The target is a DUF4259 domain-containing protein.

Target sequence: MGAWSSGPFDNDDAVDFLMALENVPSWETVRAIFDAVLSHGDYVELPDGARAYAAAALVTVATGNSDISAQDIYMTLDAMGPPPEGLVTVAKRALRQITRGDSEIRELFLDSGSYNNWLDTVAAVDAALNP

Starting binder sequence: SRKERRRAVRLFLASEEGRRYAEKRMAELYEENKEKLARQYYGKYSKERAEGAIRRPLGRQVKEELLAAAAQ

Modelled complex:
């Protein structure tokens, strides 16, 4: 089990992240996910990369620039309030790290043949972070 | 290397043989942990949501076992 498509919520780590956030709503949890990717100097492992990909997309949902089908997450986002200042910047840096650095999520999509689709979706998420 | 071991495990689990192995191993882990998993998931979530959620930590544990074995 792992990823069934190249979208940011199409993998097990993303689903686990969303469930954890529903249980403990917190932008600090989201920030910590980006920080984990940025602190890995030489290789980002798949759970960290996949969570950062999903977390960045979630920030775009929280700002009204994207949508998600999971209705429970909107109640959670309302409880959390708007994303704190600086989170968008950290999110964009994390996305750069997983696409341009050495990362297992990049290798996953290269091996599966979905690399170009994945890059297109990451670019869309990046654009939606500050439209 | 660490990257090569992780890739090898990932490719195995994507194969027909690896998926069959993972299904069997997840079932064994479920039976070994049945009461703990019931308390953790069925006490928190609806039955349908709990059943969907249980597979992910078991699958993660199978991957971790394979990675540990590959490191030896």
């Amino acid at each position: 089990m792992g990823a069934w498509s190249s979208g940011p919520f199409d993998n097990d780590d993303a689903v686990d992240f969303l469930m954890a956030l529903e249980n403990v709503p917190s932008w600090e949890t989201v920030r910590a996910i980006f920080d984990a990717v940025l602190s890995h100097g030489d290789y980002v492992e798949l759970p960290d990369g996949a969570r950062a990909y999903a977390a960045a997309a979630l920030v775009t949902v929280a700002t009204g620039n994207s949508d998600i089908s999971a209705q429970d997450i909107y109640m959670t986002l309302d409880a959390m309030g708007p994303p704190p200042e600086g989170l968008v910047t950290v999110a964009k840096r994390a996305l750069r790290q997983i696409t341009r650095g050495d990362s297992e999520i990049r290798e996953l999509f290269l091996d599966s043949g979905s690399y170009n689709n994945w890059l297109d979706t990451v670019a869309a998420v990046d654009a939606a972070l500050n439209p | 290397s660490r990257k090569e071991r992780r890739r090898a495990v990932r490719l195995f689990l994507a194969s027909e043989e690896g998926r069959r192995y993972a299904e069997k191993r997840m079932a064994e882990l479920y039976e070994e942990n049945k009461e703990k998993l019931a308390r953790q998931y069925y006490g928190k979530y609806s039955k349908e949501r709990a059943e969907g959620a249980i597979r992910r930590p078991l699958g993660r544990q199978v991957k971790e076992e394979l990675l540990a074995a590959a490191a030896q």

Nothing here is measured: the structures and the effects on binding are all computed predictions.

How does the binder fare with Lys3 to Met and Leu11 to Tyr, both in helix 1?

Prediction: The mutant ranks far worse than its parent, the best design so far, and cannot be placed reliably on the target. Lys3 normally rests against target Tyr43 and forms a salt bridge with Asp102, which neutral methionine cannot do. Tyrosine adds bulk where Leu11 meets target Asp111, so either change could be responsible.

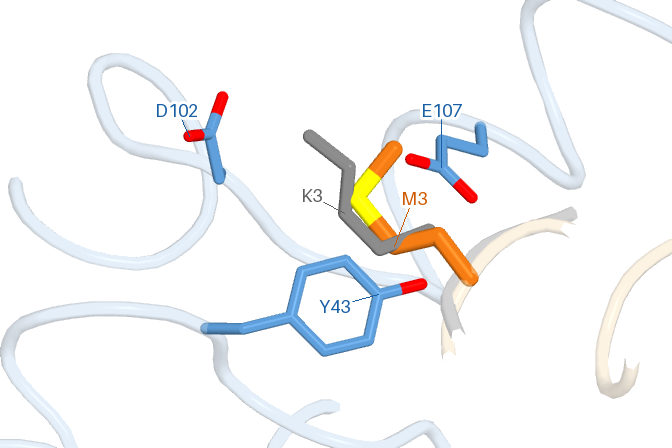
Lys3 to Met near target Tyr43, Asp102 and Glu107, with the old side chain gray, the new one orange and target residues blue. Dashes in these pictures mark polar contacts in a single prediction; the text goes by what most predictions agree on, which may be fewer bonds.

What does Arg55 to Trp do in helix 3?

Prediction: It ranks better and becomes the parent. Neither the charged arginine nor the aromatic tryptophan keeps a lasting contact with the target, so the contacts do not explain the gain.

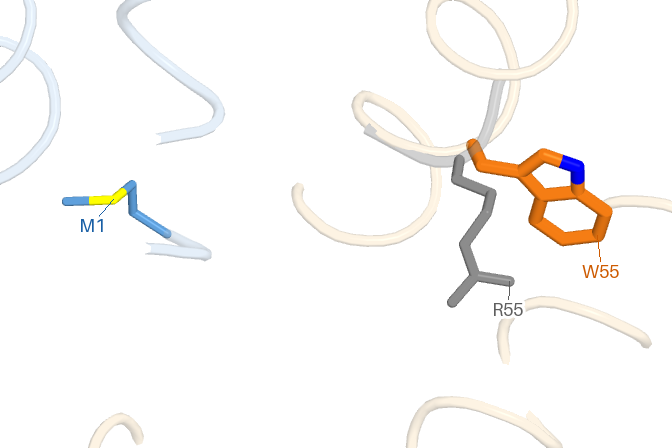
Arg55 to Trp, with target Met1.

What follows from Lys3 to Arg, Gly43 to Glu and Ala69 to Arg, one in each helix?

Prediction: The mutant ranks worse. Arg3 keeps target Tyr43 and Asp102 and adds a salt bridge to Glu107, while the other new residues stay off the interface. Elsewhere, binder Arg2 loses its packing against target Tyr43, and binder Arg49 against target Met19, which may offset the added bridge.

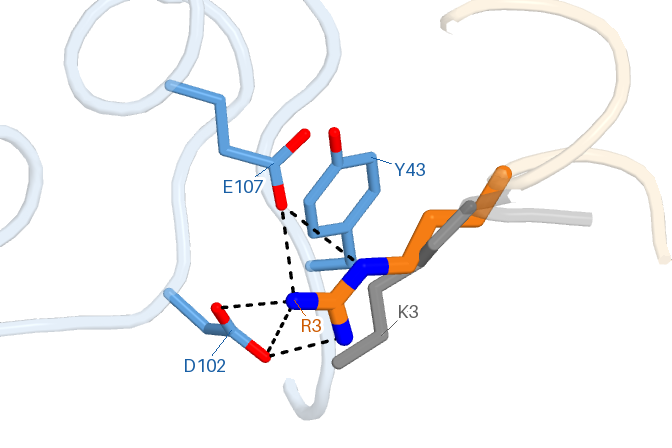
Lys3 to Arg beside target Tyr43, Asp102 and Glu107.

How do Lys3 to Tyr, Arg7 to Gln and Arg60 to Tyr fare together?

Prediction: They rank far worse, with no dependable model of the complex. In the parent, these residues of helices 1 and 3 pair with target Asp102, Asp111 and Asp16, respectively. Neutral replacements probably give up too much attraction to this acidic surface.

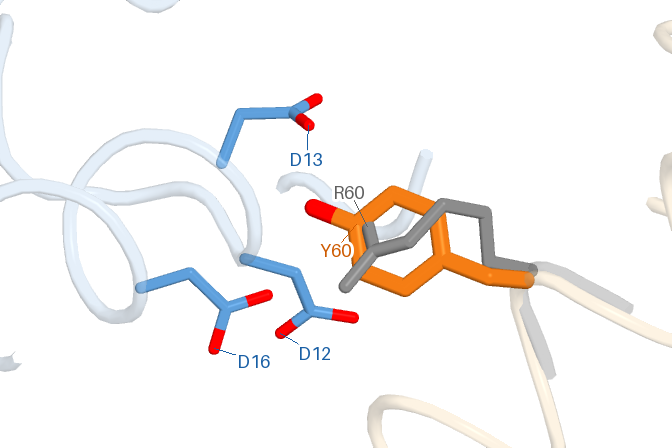
Arg60 to Tyr, overlaid on the parent's pose, with target Asp12, Asp13 and Asp16.

What about Arg60 to Lys with Ala69 to Leu, both in helix 3?

Prediction: This pair ranks worse. Lys60 retains the salt bridge to target Asp16 and adds Asp13, while position 69 remains out of contact. Binder Arg49 no longer lies against target Met19, but the contacts offer little other explanation.

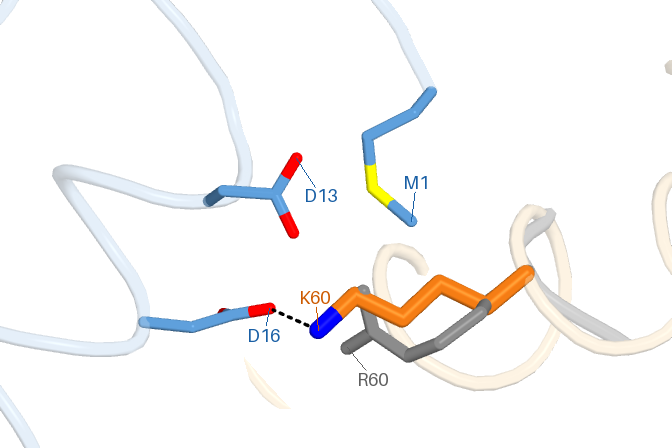
Arg60 to Lys near target Met1, Asp13 and Asp16.

Where do Leu11 to Asn, Tyr45 to His and Arg56 to Tyr leave the design?

Prediction: It ranks far worse, and its placement is uncertain. The parent's Leu11 only grazes target Asp111, but its loop residue Tyr45 leans on target Met19 and hydrogen-bonds to Asn23. Arg56, in helix 3, lies along target Asp12, Val15 and Asp16, forming a salt bridge with the last. Losing that charge is one plausible cause.

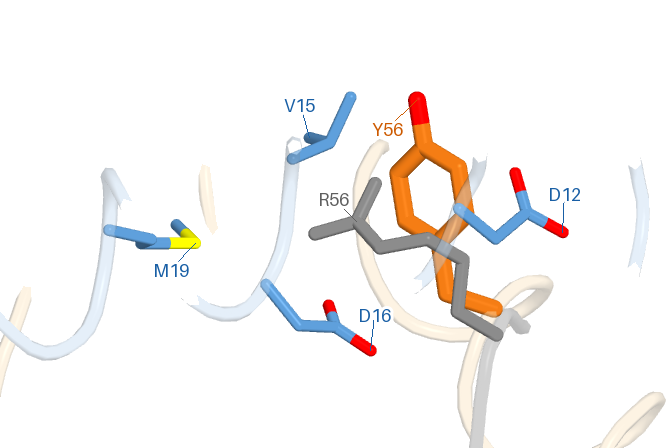
Arg56 to Tyr, overlaid on the parent's pose, with target Asp12, Val15, Asp16 and Met19.

What is the effect of Lys63 to Ile in helix 3?

Prediction: The mutant ranks far worse. Lys63 only brushes target Met1, Leu46 and Glu104; isoleucine holds no contact, the binder shifts, and its Arg2 comes off target Tyr43. A long, positive side chain near target Glu104 may matter more than its light contact suggests.

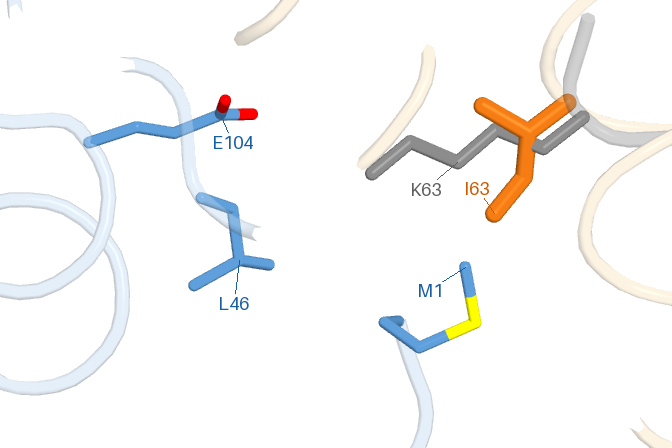
Lys63 to Ile with target Met1, Leu46 and Glu104.

How does Arg10 to Lys combine with Tyr45 to Leu?

Prediction: The combination ranks far worse and yields no trustworthy complex. From helix 1, Arg10 bridges target Glu104, Glu107 and Asp111 while touching Leu108. Lysine keeps the charge but may not span these acids as arginine's broad guanidinium group does. Leucine also lacks the hydroxyl of Tyr45, so the cause is unresolved.

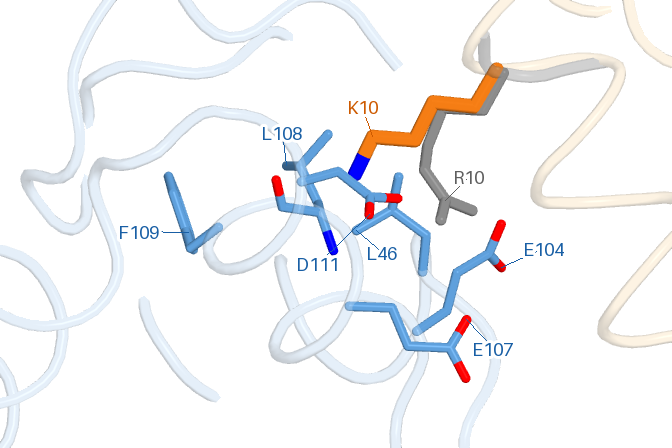
Arg10 to Lys, overlaid on the parent's pose, with target residues including Glu104, Glu107, Leu108 and Asp111.

What does Lys3 to Met do alone?

Prediction: It ranks far worse, with no reliable docking. Methionine is similar to lysine in length but cannot form the salt bridge to target Asp102, suggesting that packing against target Tyr43 is not enough without the charge.

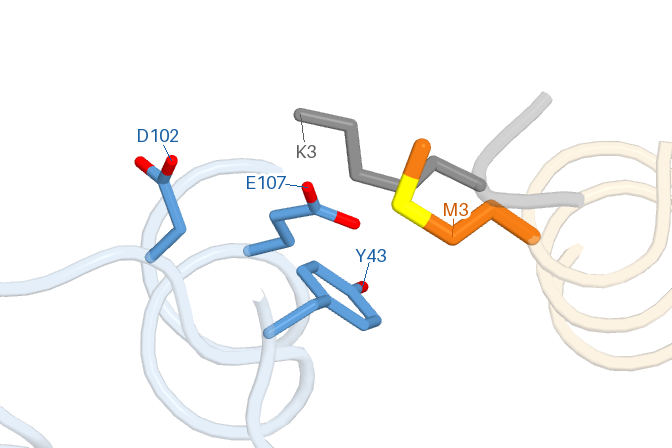
Lys3 to Met beside target Tyr43, Asp102 and Glu107.

What happens with Lys3 to Arg, Arg60 to Lys and Ala69 to Leu?

Prediction: This mutant ranks worse. Arg3 gains a salt bridge to target Glu107, but position 60 lets go of target Asp16, and Leu69 makes no lasting contact. Binder Arg2 and Arg49 also lose their packing against target Tyr43 and Met19, respectively. The losses seem to outweigh the gain.

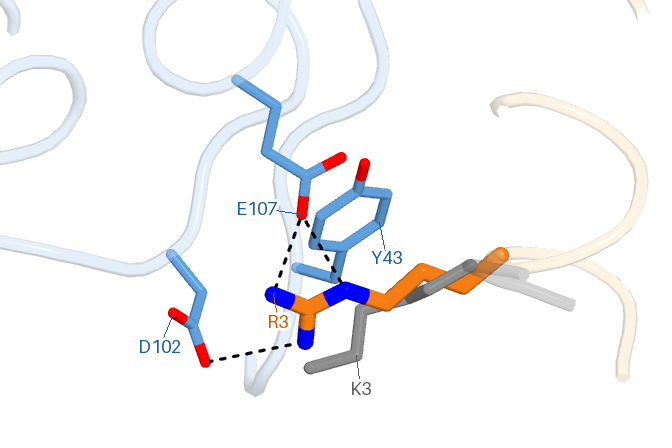
Lys3 to Arg with target Tyr43, Asp102 and Glu107.

How does the binder respond to Arg6 to Asn, Arg10 to Lys and Arg56 to Asn?

Prediction: It ranks far worse and finds no convincing position. The parent's Arg6, in helix 1, packs and pairs with target Glu45 and Glu104. Short, neutral asparagine can reproduce neither those salt bridges nor that of Arg56 to target Asp16, though no single change can be blamed.

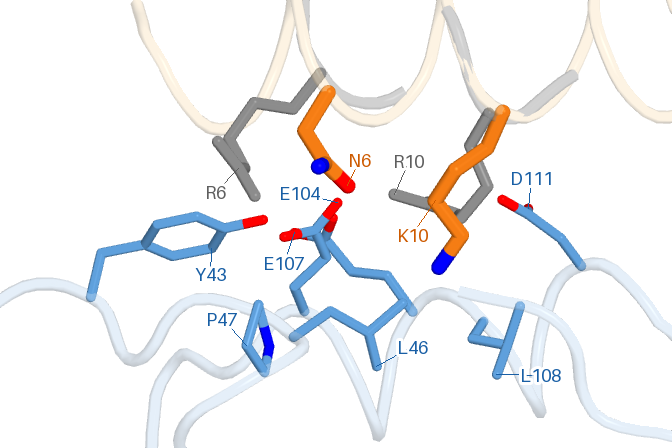
Arg6 to Asn and Arg10 to Lys, overlaid on the parent's pose, with target residues including Glu104, Glu107 and Asp111.

What comes of Arg7 to Lys, Lys44 to His and Arg56 to Lys?

Prediction: The result ranks far worse, leaving the complex poorly defined. Lys44, in helix 2, has no regular partner on the target, whereas Arg7 and Arg56 pair with target Asp111 and Asp16. Both lysines preserve the charge, hinting that arginine's reach and shape also count.

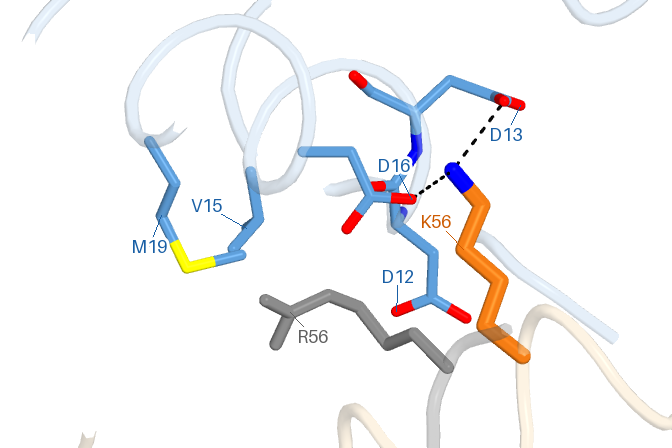
Arg56 to Lys near target Asp12, Asp13, Val15, Asp16 and Met19.

What about Arg49 to Pro, early in helix 3?

Prediction: Proline ranks far worse. The salt bridges to target Glu22 and Asp72 disappear, along with packing against Met19. Binder Ala53 and Arg56 lose packing against target Met19 and Asp16, respectively, although binder Tyr45 settles against target Asn23. Besides removing a charge, proline may distort the helix.

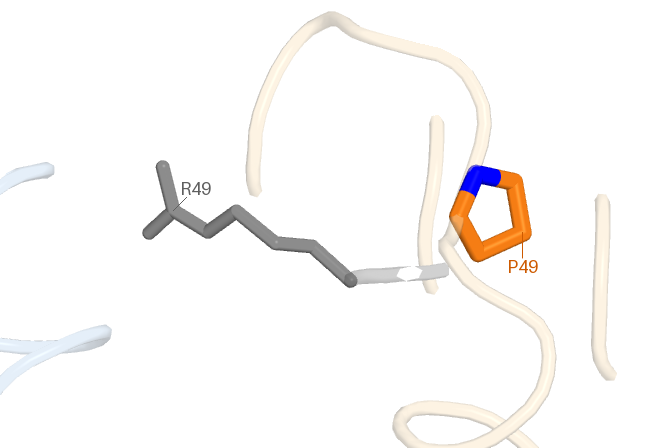
Arg49 to Pro, with the parent overlaid on the new pose and no target residue near enough to draw.

How do Lys3 to Arg, Lys36 to Arg and Tyr45 to Trp compare with the parent?

Prediction: They rank far worse. Arg3 again adds target Glu107, binder Arg2 loses target Tyr43, and position 36 in helix 2 stays off the interface. Trp45 still covers target Met19 but lacks the hydrogen bond to Asn23, a possible contributor to the drop.

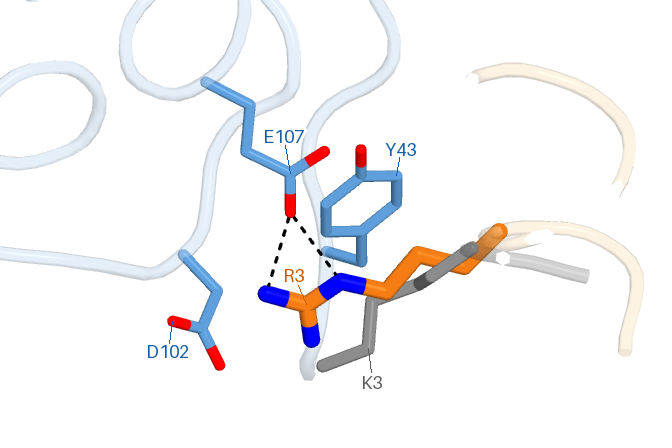
Lys3 to Arg near target Tyr43, Asp102 and Glu107.

What results from Lys3 to His, Tyr45 to Phe and Arg56 to Glu?

Prediction: The mutant ranks far worse, without a credible binding arrangement. Mostly neutral histidine is a poor partner for target Asp102, and phenylalanine has no hydroxyl for target Asn23. Glu56 would probably be repelled by target Asp12 and Asp16. Any of these could contribute.

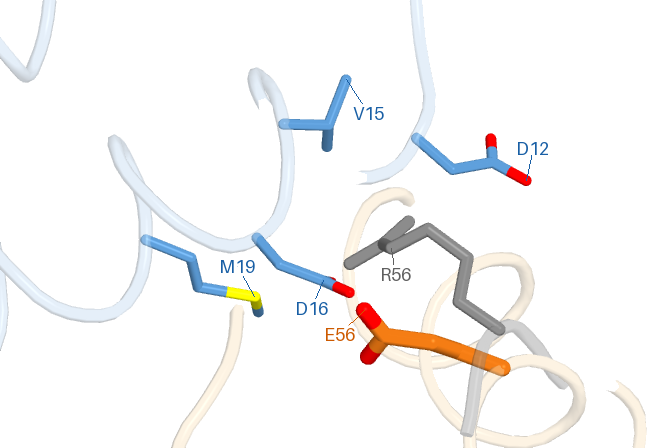
Arg56 to Glu, overlaid on the parent's pose, with target Asp12, Val15, Asp16 and Met19.

What do Lys47 to Gly and Gly59 to Lys do in helix 3?

Prediction: This mutant ranks better and becomes the parent, still carrying Trp55. Neither position engaged the target before; now Lys59 forms a salt bridge with target Asp12, although binder Arg49 and Ala53 come off target Met19. The new bridge is a plausible reason, but neither change is tested alone.

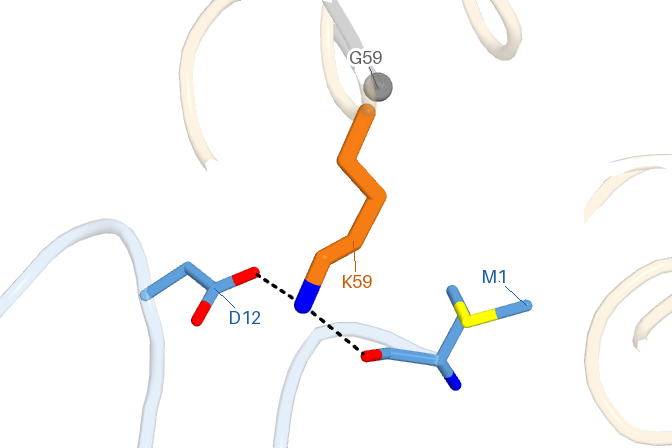
Gly59 to Lys with target Met1 and Asp12.

How does Trp55 to Phe fare?

Prediction: The ranking is about the same, and Trp55 stays. Neither ring holds a contact with the target, consistent with ring size mattering little here.

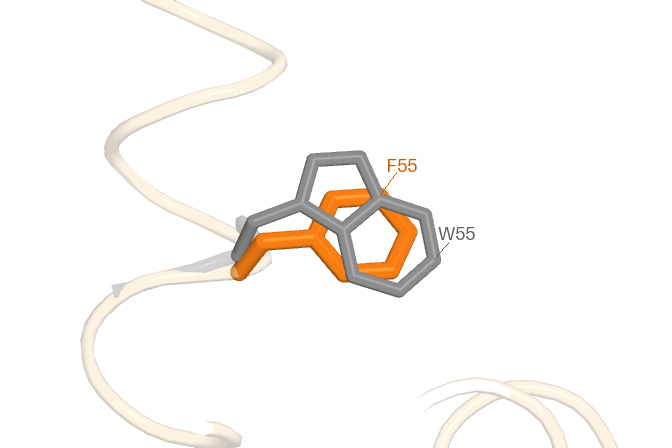
Trp55 to Phe, with no target residue near enough to draw.

What follows from Lys3 to Arg, Gln40 to Glu and Arg60 to Lys?

Prediction: Together they rank worse. Arg3 adds target Glu107, but Lys60 drops the salt bridges that Arg60 makes with target Asp13 and Asp16. Position 40, in helix 2, stays out of contact, though its new negative charge may be unfavorable against an acidic target.

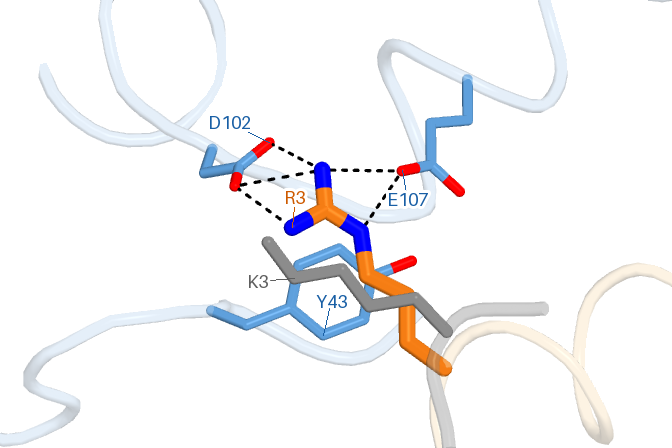
Lys3 to Arg alongside target Tyr43, Asp102 and Glu107.

What happens with Lys3 to Arg, Pro57 to Ala and Arg60 to Lys?

Prediction: The mutant ranks better, and all its changes are kept. Arg3 retains target Tyr43 and Asp102, adds packing against the latter and hydrogen-bonds to the backbone of target Asp42. Lys60 gives up the salt bridges and merely skims target Asp16, while binder Arg49 regains target Met19. Position 57 has no lasting contact either way. The other changes also occur in mutants that rank worse, so removing a proline from helix 3 may help, but no mutant isolates it.

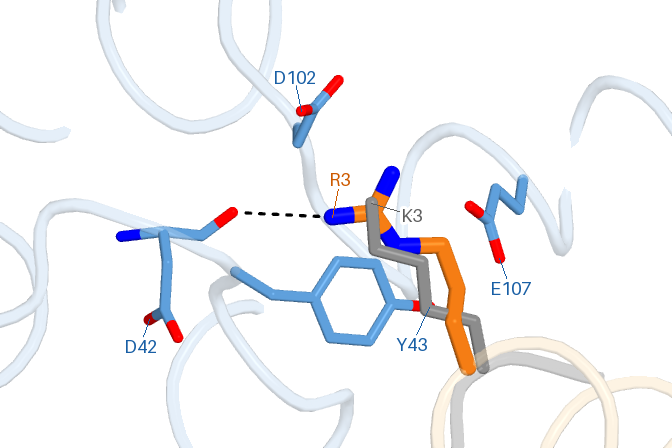
Lys3 to Arg with target Asp42, Tyr43, Asp102 and Glu107.

This last mutant is the best overall, ranking far better than the start with a confidently predicted interface. It carries Lys3 to Arg, Lys47 to Gly, Arg55 to Trp, Pro57 to Ala, Gly59 to Lys and Arg60 to Lys.

Final sequence: SRRERRRAVRLFLASEEGRRYAEKRMAELYEENKEKLARQYYGKYSGERAEGAIWRALKKQVKEELLAAAAQ

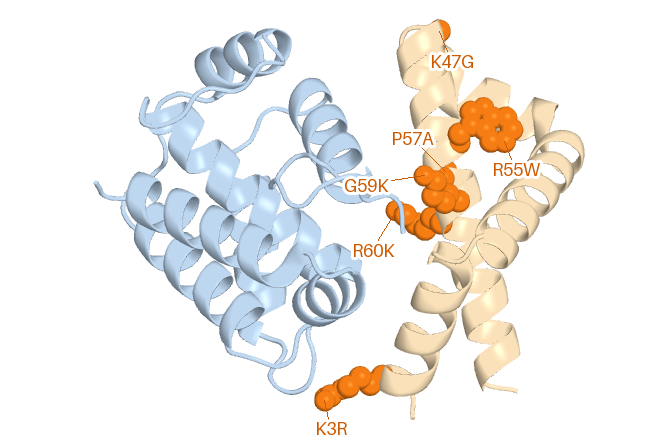
The final complex, with the target pale blue, the binder pale orange and side chains that differ from the start as orange spheres.

The predictions favor long, positive side chains facing this target's acids. In helix 1, position 3 calls for lysine or arginine beside target Asp102. Binder Arg2 and Arg6 meet target Glu45, Arg6 and Arg10 meet target Glu104, and Arg7 and Arg10 meet target Asp111. In helix 3, Arg49 pairs with target Glu22 and Asp72, Arg56 with target Asp16, Lys59 with target Asp12 and Lys63 with target Glu104. Tyrosine is favored at binder position 45, over target Met19, and an aromatic residue at position 55, without direct contact.

The clearest changes to avoid are Lys3 to Met, Arg49 to Pro and Lys63 to Ile, each predicted to be costly alone. The predictions also disfavor replacing Tyr45 or swapping Arg7, Arg10 or Arg56 for lysine, although that evidence comes only from combined changes.